# A helical minibinder against a core-binding domain

The binder covered a mostly helical face of a core-binding (CB) domain-containing protein from Planctomycetales. Leucine, isoleucine, valine, alanine and phenylalanine formed a nonpolar patch there, bordered by arginines.

Target: MQAAIDGFLRYLRIERNASPLTLKSYGEDLSMLVEHFRSSEGRLPAPSAVSIGQLRAYVASLHERGYARSTVARRLASLRSFFEYCRREHLG

Starting binder, 93 residues: MSEEERRRRREERILRLAEALLEAESRFARRTGQEDSPENSPEAFFDILDIALEFAGEDGIEEAAERIERMSDEEVDEYIEMLIRERERRRRQ

The predicted pose of the binder on its target:
């Protein structure tokens, strides 16, 4: 997972010319996913090892923790972009 | 309305559809015994979400979410199967 995240952020910086604020936002959103897996499962799976049930649990956890709806929406958008990158790069 | 505000509101509508679709997929998986299928991945889910967004159109996202939220189990099965068939059709192209 972490190597794929590092590659995604490099892709955004180099290929998409994303601003530093955009990179920071994606990095923060994906770090929350990482912390979710570490806290709930004790390890960080590869992108290809993630199930749809784990995705559902992550989204539910954001609501349970009381994050604003706009924050949950932004984090889902970040995940959507990240997994699209992983598909394109055959990382999962 | 600013461009940032438009983007944020669209993301919230997409979230609602995604939440409805995640719940529908869960109901489908339980009824079909496919909860632990190795083909149930975030990549497949986001493909299906993209198809559902395309069918809804920009002005229909909330209506699509509301429709899914009210579906019976039989309606969910038919809807999820249709999305899966459409995804497979697109992958063959």
């Amino acid at each position: 997972m972490q190597a794929a995240i590092d590659g995604f952020l490099r892709y955004l910086r180099i290929e998409r010319n994303a601003s530093p604020l955009t990179l920071k936002s994606y990095g923060e959103d994906l770090s929350m996913l990482v912390e979710h897996f570490r806290s709930s499962e004790g390890r960080l799976p590869a992108p290809s090892a993630v199930s749809i049930g784990q995705l559902r649990a992550y989204v539910a956890s954001l609501h349970e923790r009381g994050y604003a709806r706009s924050t949950v929406a932004r984090r889902l958008a970040s995940l959507r972009s990240f997994f699209e990158y992983c598909r394109r790069e055959h990382l999962g | 309305m600013s461009e940032e505000e438009r983007r944020r509101r669209r993301e919230e509508r997409i979230l609602r559809l995604a939440e409805a679709l995640l719940e529908a997929e869960s109901r489908f998986a339980r009824r079909t015994g496919q909860e632990d299928s190795p083909e149930n991945s975030p990549e497949a889910f986001f493909d299906i979400l993209d198809i559902a967004l395309e069918f809804a159109g920009e002005d229909g996202i909330e209506e699509a979410a509301e429709r899914i939220e009210r579906m019976s189990d039989e309606e969910v099965d038919e809807y999820i199967e249709m999305l899966i068939r459409e995804r497979e059709r697109r992958r063959r192209q």

The binder's first helix ran from target Ser70 toward target Arg56, a loop passed target Ile52, and the second helix lay against target Leu55, Arg80 and Phe83. All structures and outcomes here were computed, and none was measured in an experiment. Each round mutated the baseline, the best binder so far, and was compared with it.

## The rim and the second helix

In round 1, Ser26Glu ranked about level with the baseline and was not kept. Serine had rested against target Arg56, and glutamate added a salt bridge to it. Binder Asp47 meanwhile lost its bridge to target Arg87, which may have offset the gain.

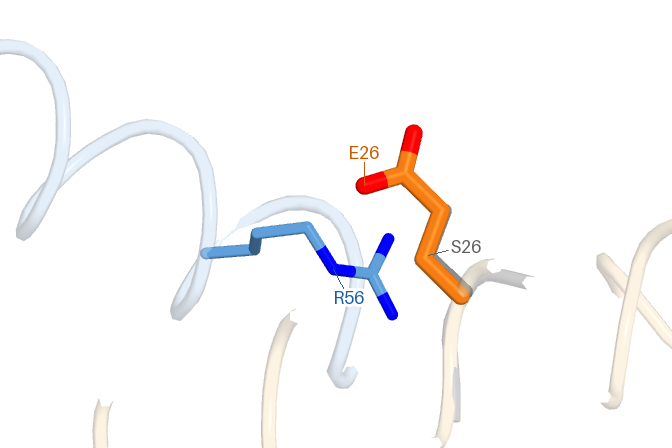
Ser26Glu beside target Arg56, with the old side chain gray, the new one orange and target residues blue. These views use one predicted model apiece and draw its polar contacts as dashes; the text goes by what most predictions agree on, which may be fewer bonds.

Round 2, Phe55Leu, left predicted affinity essentially unchanged, and the baseline stood. Neither side chain at this second-helix position made lasting contact with the target.

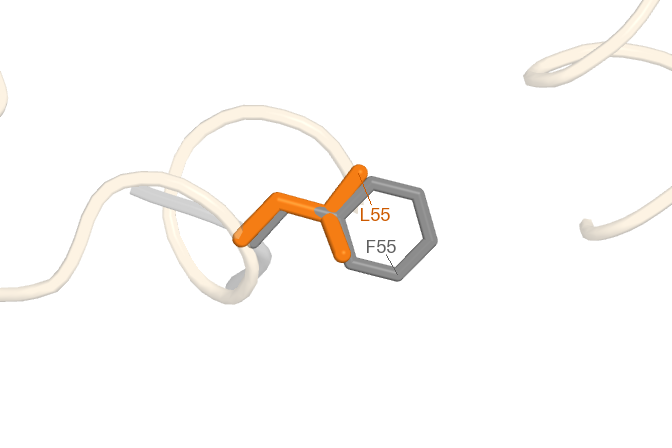
Phe55Leu, with no target residue near enough to draw.

Round 3 paired Pro42Thr with Leu53Trp and ranked far lower. Proline, at the start of the second helix, had touched target Val50, Ser51 and Phe83, while leucine only grazed target Arg80. The variant could not be placed reliably, so the polar threonine and the bulky tryptophan both remained suspects.

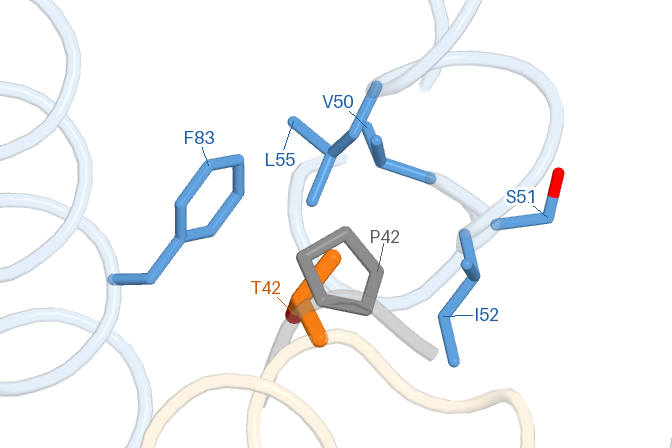
Pro42Thr with target Val50, Ser51 and Phe83.

With Glu11Gln and Glu43Asn in round 4, predicted affinity increased, and both entered the baseline. In the first helix, Glu11 had packed against target Ala77, which glutamine only brushed. In the second, Asn43 kept glutamate's contact with target Arg87 and also reached target Phe83, hydrogen bonding to its backbone. That bond may have helped, but neither mutation was tested alone.

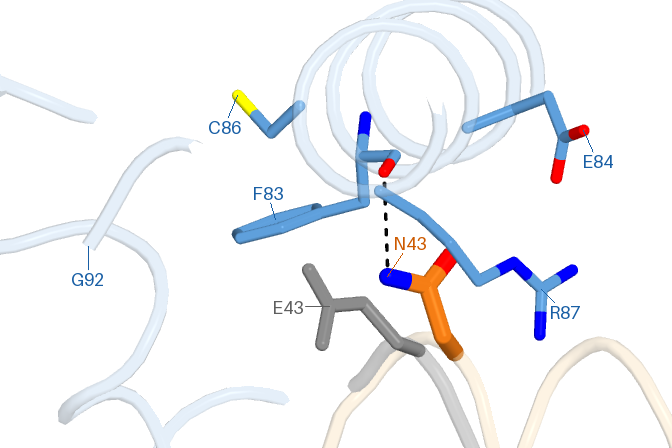
Glu43Asn with target Phe83 and Arg87.

Round 5 introduced Pro42Ile, which ranked higher and was carried forward. Isoleucine retained the contacts with target Val50 and Phe83, reached target Leu55, and formed a main-chain hydrogen bond with Val50. Unlike proline, it has a backbone NH to donate. The new bond and nonpolar packing probably explained the gain, which came even though binder Asn43 lost its hydrogen bond.

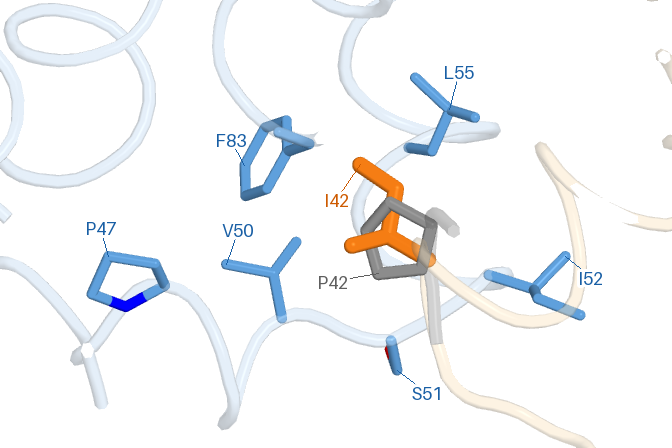
Pro42Ile among target Val50, Leu55 and Phe83.

## The nonpolar patch and the adjoining loop

Phe45Val, in round 6, decreased predicted affinity sharply. From the second helix, the ring had spanned target Ile52 and Leu55, whereas valine reached only Ile52. The shorter side chain likely left part of the patch uncovered, and valine is also less suited to helices.

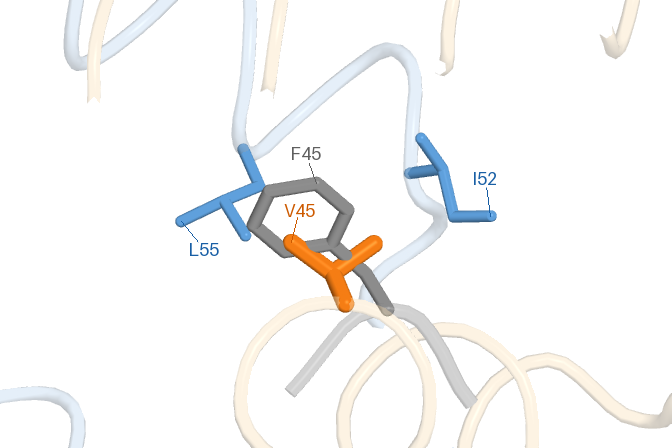
Phe45Val opposite target Ile52 and Leu55.

Round 7 combined Glu39His in the loop with Leu49Phe in the second helix, and the pair ranked far lower. Position 39 still just skimmed target Ile52, and phenylalanine lay against target Arg80 as leucine had. The contacts did not explain so large a drop.

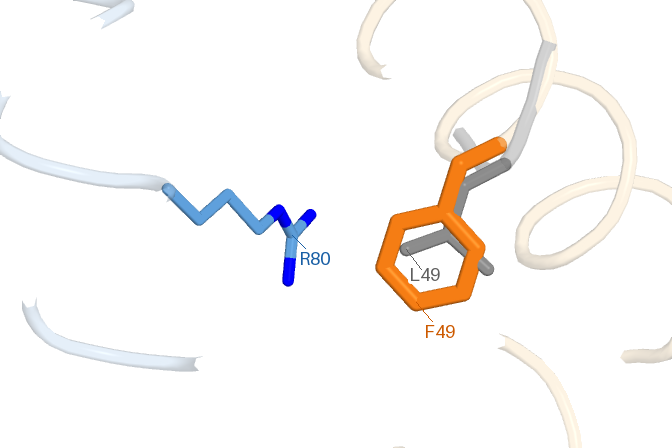
Leu49Phe beside target Arg80.

In round 8, Leu15Ile and Leu22Val brought a large decrease in predicted affinity. Binder Leu15 had nestled among target Arg69, Val72, Ala73 and Leu76, and binder Leu22 against target Leu55 and Arg56. No dependable complex emerged for the variant. Both replacements branch close to the backbone, which could have spoiled the fit or weakened the first helix despite their nonpolar character.

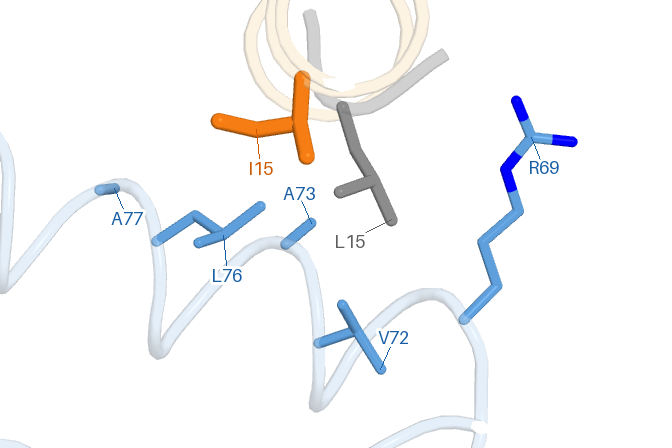
Leu15Ile with target Arg69, Val72, Ala73 and Leu76.

Round 9's loop mutation, Asn40Phe, ranked lower. The main-chain hydrogen bond to target Ile52 survived and the ring added packing there, but binder Phe46 lost touch with target Leu55. Extra bulk at the edge may have disturbed the central fit.

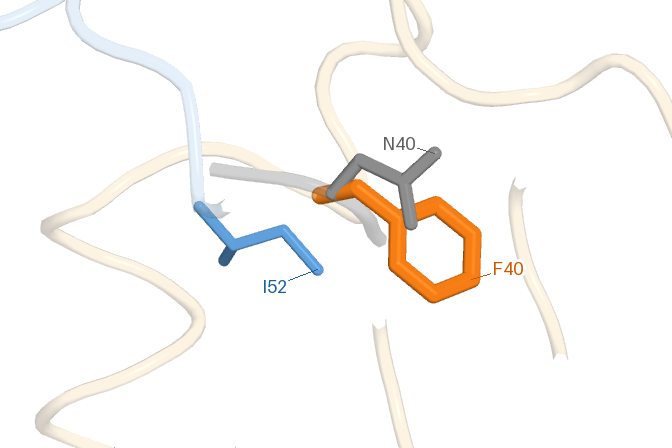
Asn40Phe next to target Ile52.

When round 10 made Phe45Leu and Phe46Glu together, predicted affinity decreased steeply. Binder Phe45 had covered target Ile52 and Leu55, and its neighbor had met target Leu55, Leu76, Leu79, Arg80 and Phe83. The variant's position on the target was uncertain. Burying a carboxylate among those leucines would be costly, though the loss of the ring at 45 may also have mattered.

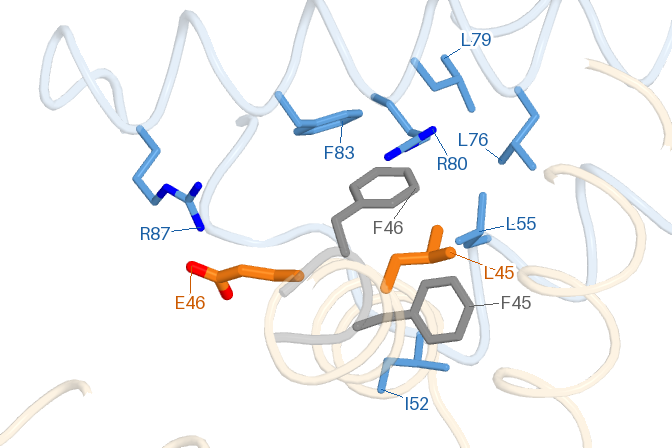
Phe45Leu and Phe46Glu laid onto the baseline's pose, with target Ile52, Leu55, Leu76, Leu79, Arg80 and Phe83.

Round 11, Ile42Leu with Asn43Gln, ranked lower. Leucine preserved isoleucine's backbone bond and its packing with target Val50, Leu55 and Phe83, while glutamine leaned on target Arg87, which asparagine had only brushed. Nothing in these contacts accounted for the loss, although side-chain shape might have.

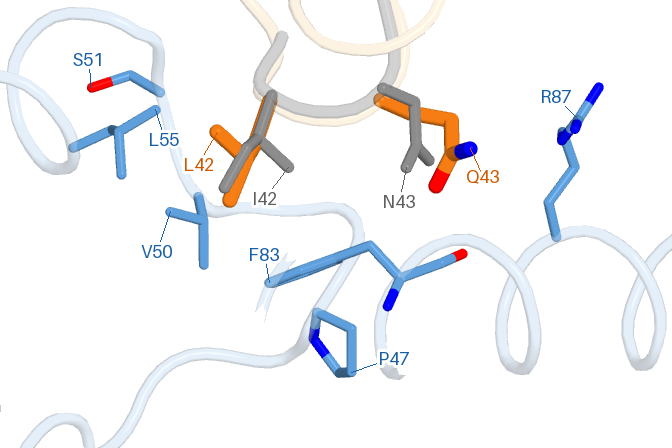
Ile42Leu and Asn43Gln with target Val50, Leu55, Phe83 and Arg87.

Phe46Tyr and Leu53Val, in round 12, made little difference to the ranking and were not adopted. Tyrosine hydrogen bonded to the target backbone at Leu76 and Arg80 but gave up packing with target Leu55 and Phe83. Valine lost leucine's faint contact with target Arg80. The aromatic swap appeared tolerable, perhaps because the new bonds balanced the lost packing.

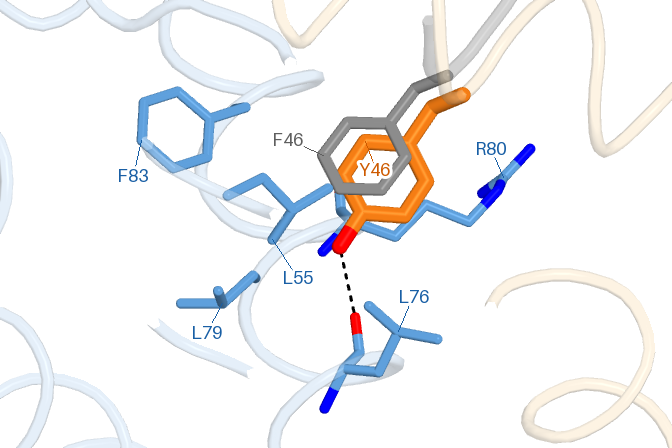
Phe46Tyr among target Leu55, Leu76, Leu79, Arg80 and Phe83.

## The first helix and the turn into the second

Round 13 tried Ile14Trp, and predicted affinity decreased. Isoleucine had scarcely reached target Arg80, whereas tryptophan settled onto target Leu76 and Ala77. However, binder Gln11 lost its packing with target Ala73 and Ala77, as did binder Glu12 with target Ser70. The large ring may have pushed this end of the helix away.

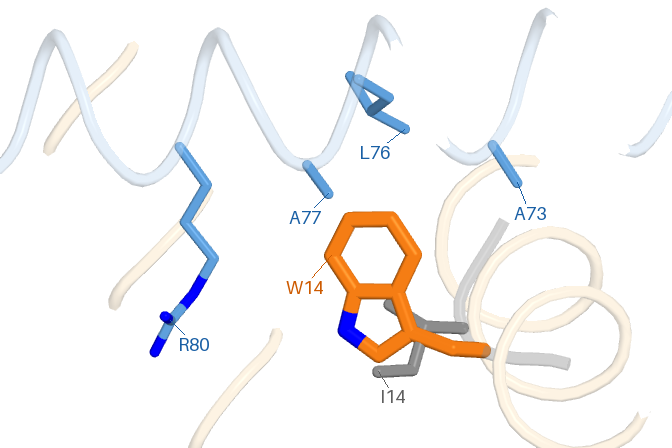
Ile14Trp near target Ala73, Leu76, Ala77 and Arg80.

After Arg8Gln in round 14, the ranking held about steady and the baseline stayed. Glutamine kept arginine's contact with target Ser70 and added a hydrogen bond. At the rim, where water competes for such bonds, it was probably worth little.

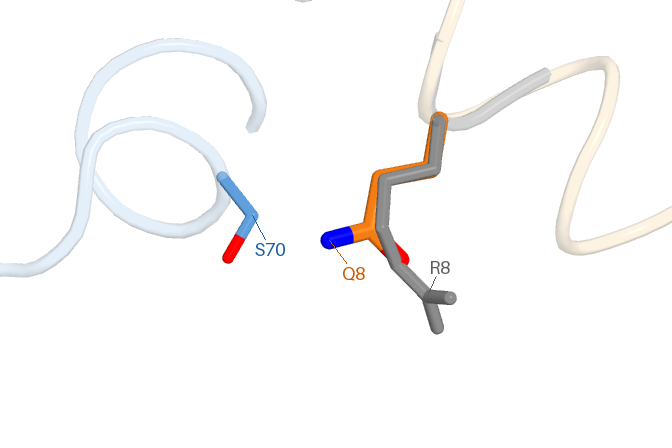
Arg8Gln beside target Ser70.

Ser41Gly, in round 15, was roughly neutral for predicted affinity and was set aside. Both residues sat at the fringe of target Val50, Ser51 and Ile52, suggesting that this loop side chain contributed little.

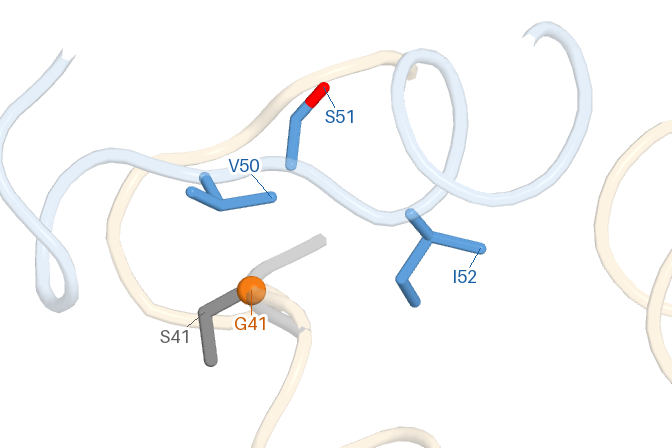
Ser41Gly near target Val50, Ser51 and Ile52.

Round 16 joined Leu15Met to Glu19Met and ranked far lower. Met15 kept target Ala73 and Leu76 but exchanged target Arg69 and Val72 for Ala77. Binder Glu19 had made a hydrogen bond to target His63 and a salt bridge to target Arg69, while methionine merely lay against that arginine. Losing those polar links was a plausible cause, though inseparable from the shift at 15.

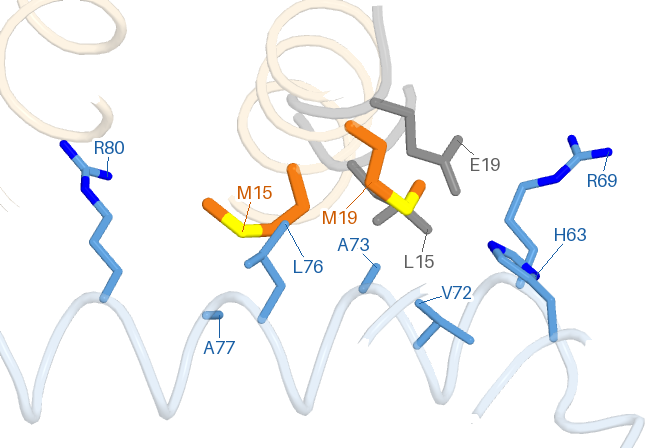
Leu15Met and Glu19Met with target His63, Arg69, Val72, Ala73, Leu76 and Ala77.

In round 17, Ile42Ser and Leu49Asp greatly decreased predicted affinity. Isoleucine had covered target Val50, Leu55 and Phe83, and leucine had rested on target Arg80. The variant gave no trustworthy arrangement. Aspartate can pair with arginine, but these short polar side chains probably could not replace the nonpolar surface removed.

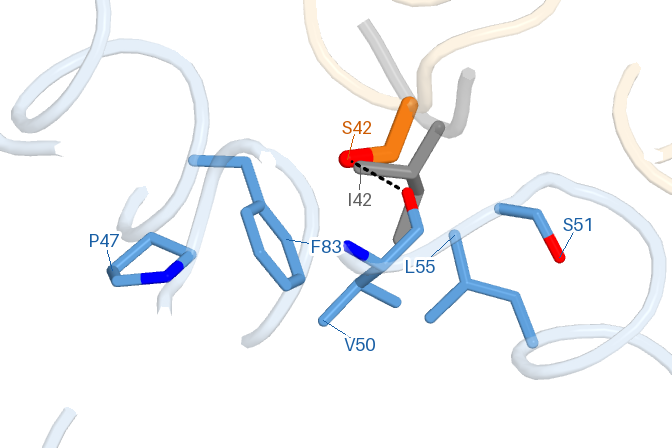
Ile42Ser with target Val50, Leu55 and Phe83.

## The whole interface

The best design was the baseline set in round 5, carrying Glu11Gln, Pro42Ile and Glu43Asn. It ranked far higher than the start, and its interface was predicted with confidence.

Final binder: MSEEERRRRRQERILRLAEALLEAESRFARRTGQEDSPENSINAFFDILDIALEFAGEDGIEEAAERIERMSDEEVDEYIEMLIRERERRRRQ

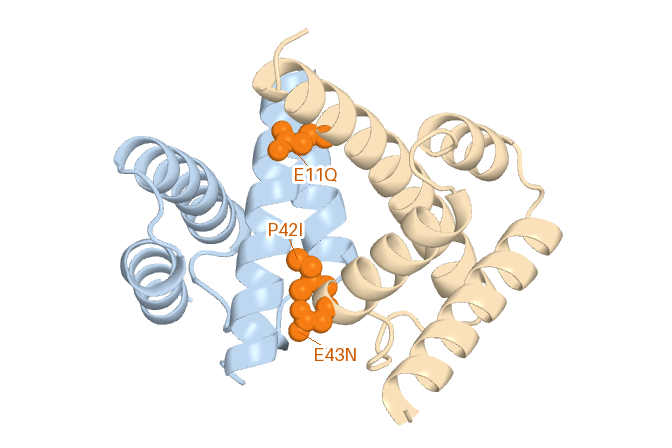
The final complex, target pale blue and binder pale orange, with the side chains changed from the start as orange spheres.

The predictions favored a close nonpolar fit over target Val50, Ile52, Leu55, Leu76, Leu79 and Phe83. The clearest evidence was for isoleucine at binder position 42, with its backbone bond to target Val50, and for phenylalanine over valine at binder position 45. Paired mutations pointed less directly to an aromatic ring at binder position 46 and leucines at 15, 22 and 49.

At the rim, the favored design matched binder Glu19 with target His63 and Arg69, and carried neutral amides at binder positions 11 and 43. Binder Asp47 and Asp50 bridged to target Arg87 and Arg80, though neither was varied. Added polar bonds at binder positions 8 and 26 brought no predicted gain. The predictions disfavored small or charged replacements over the nonpolar patch, and bulky rings at binder positions 14 and 40, whose new contacts came with losses elsewhere.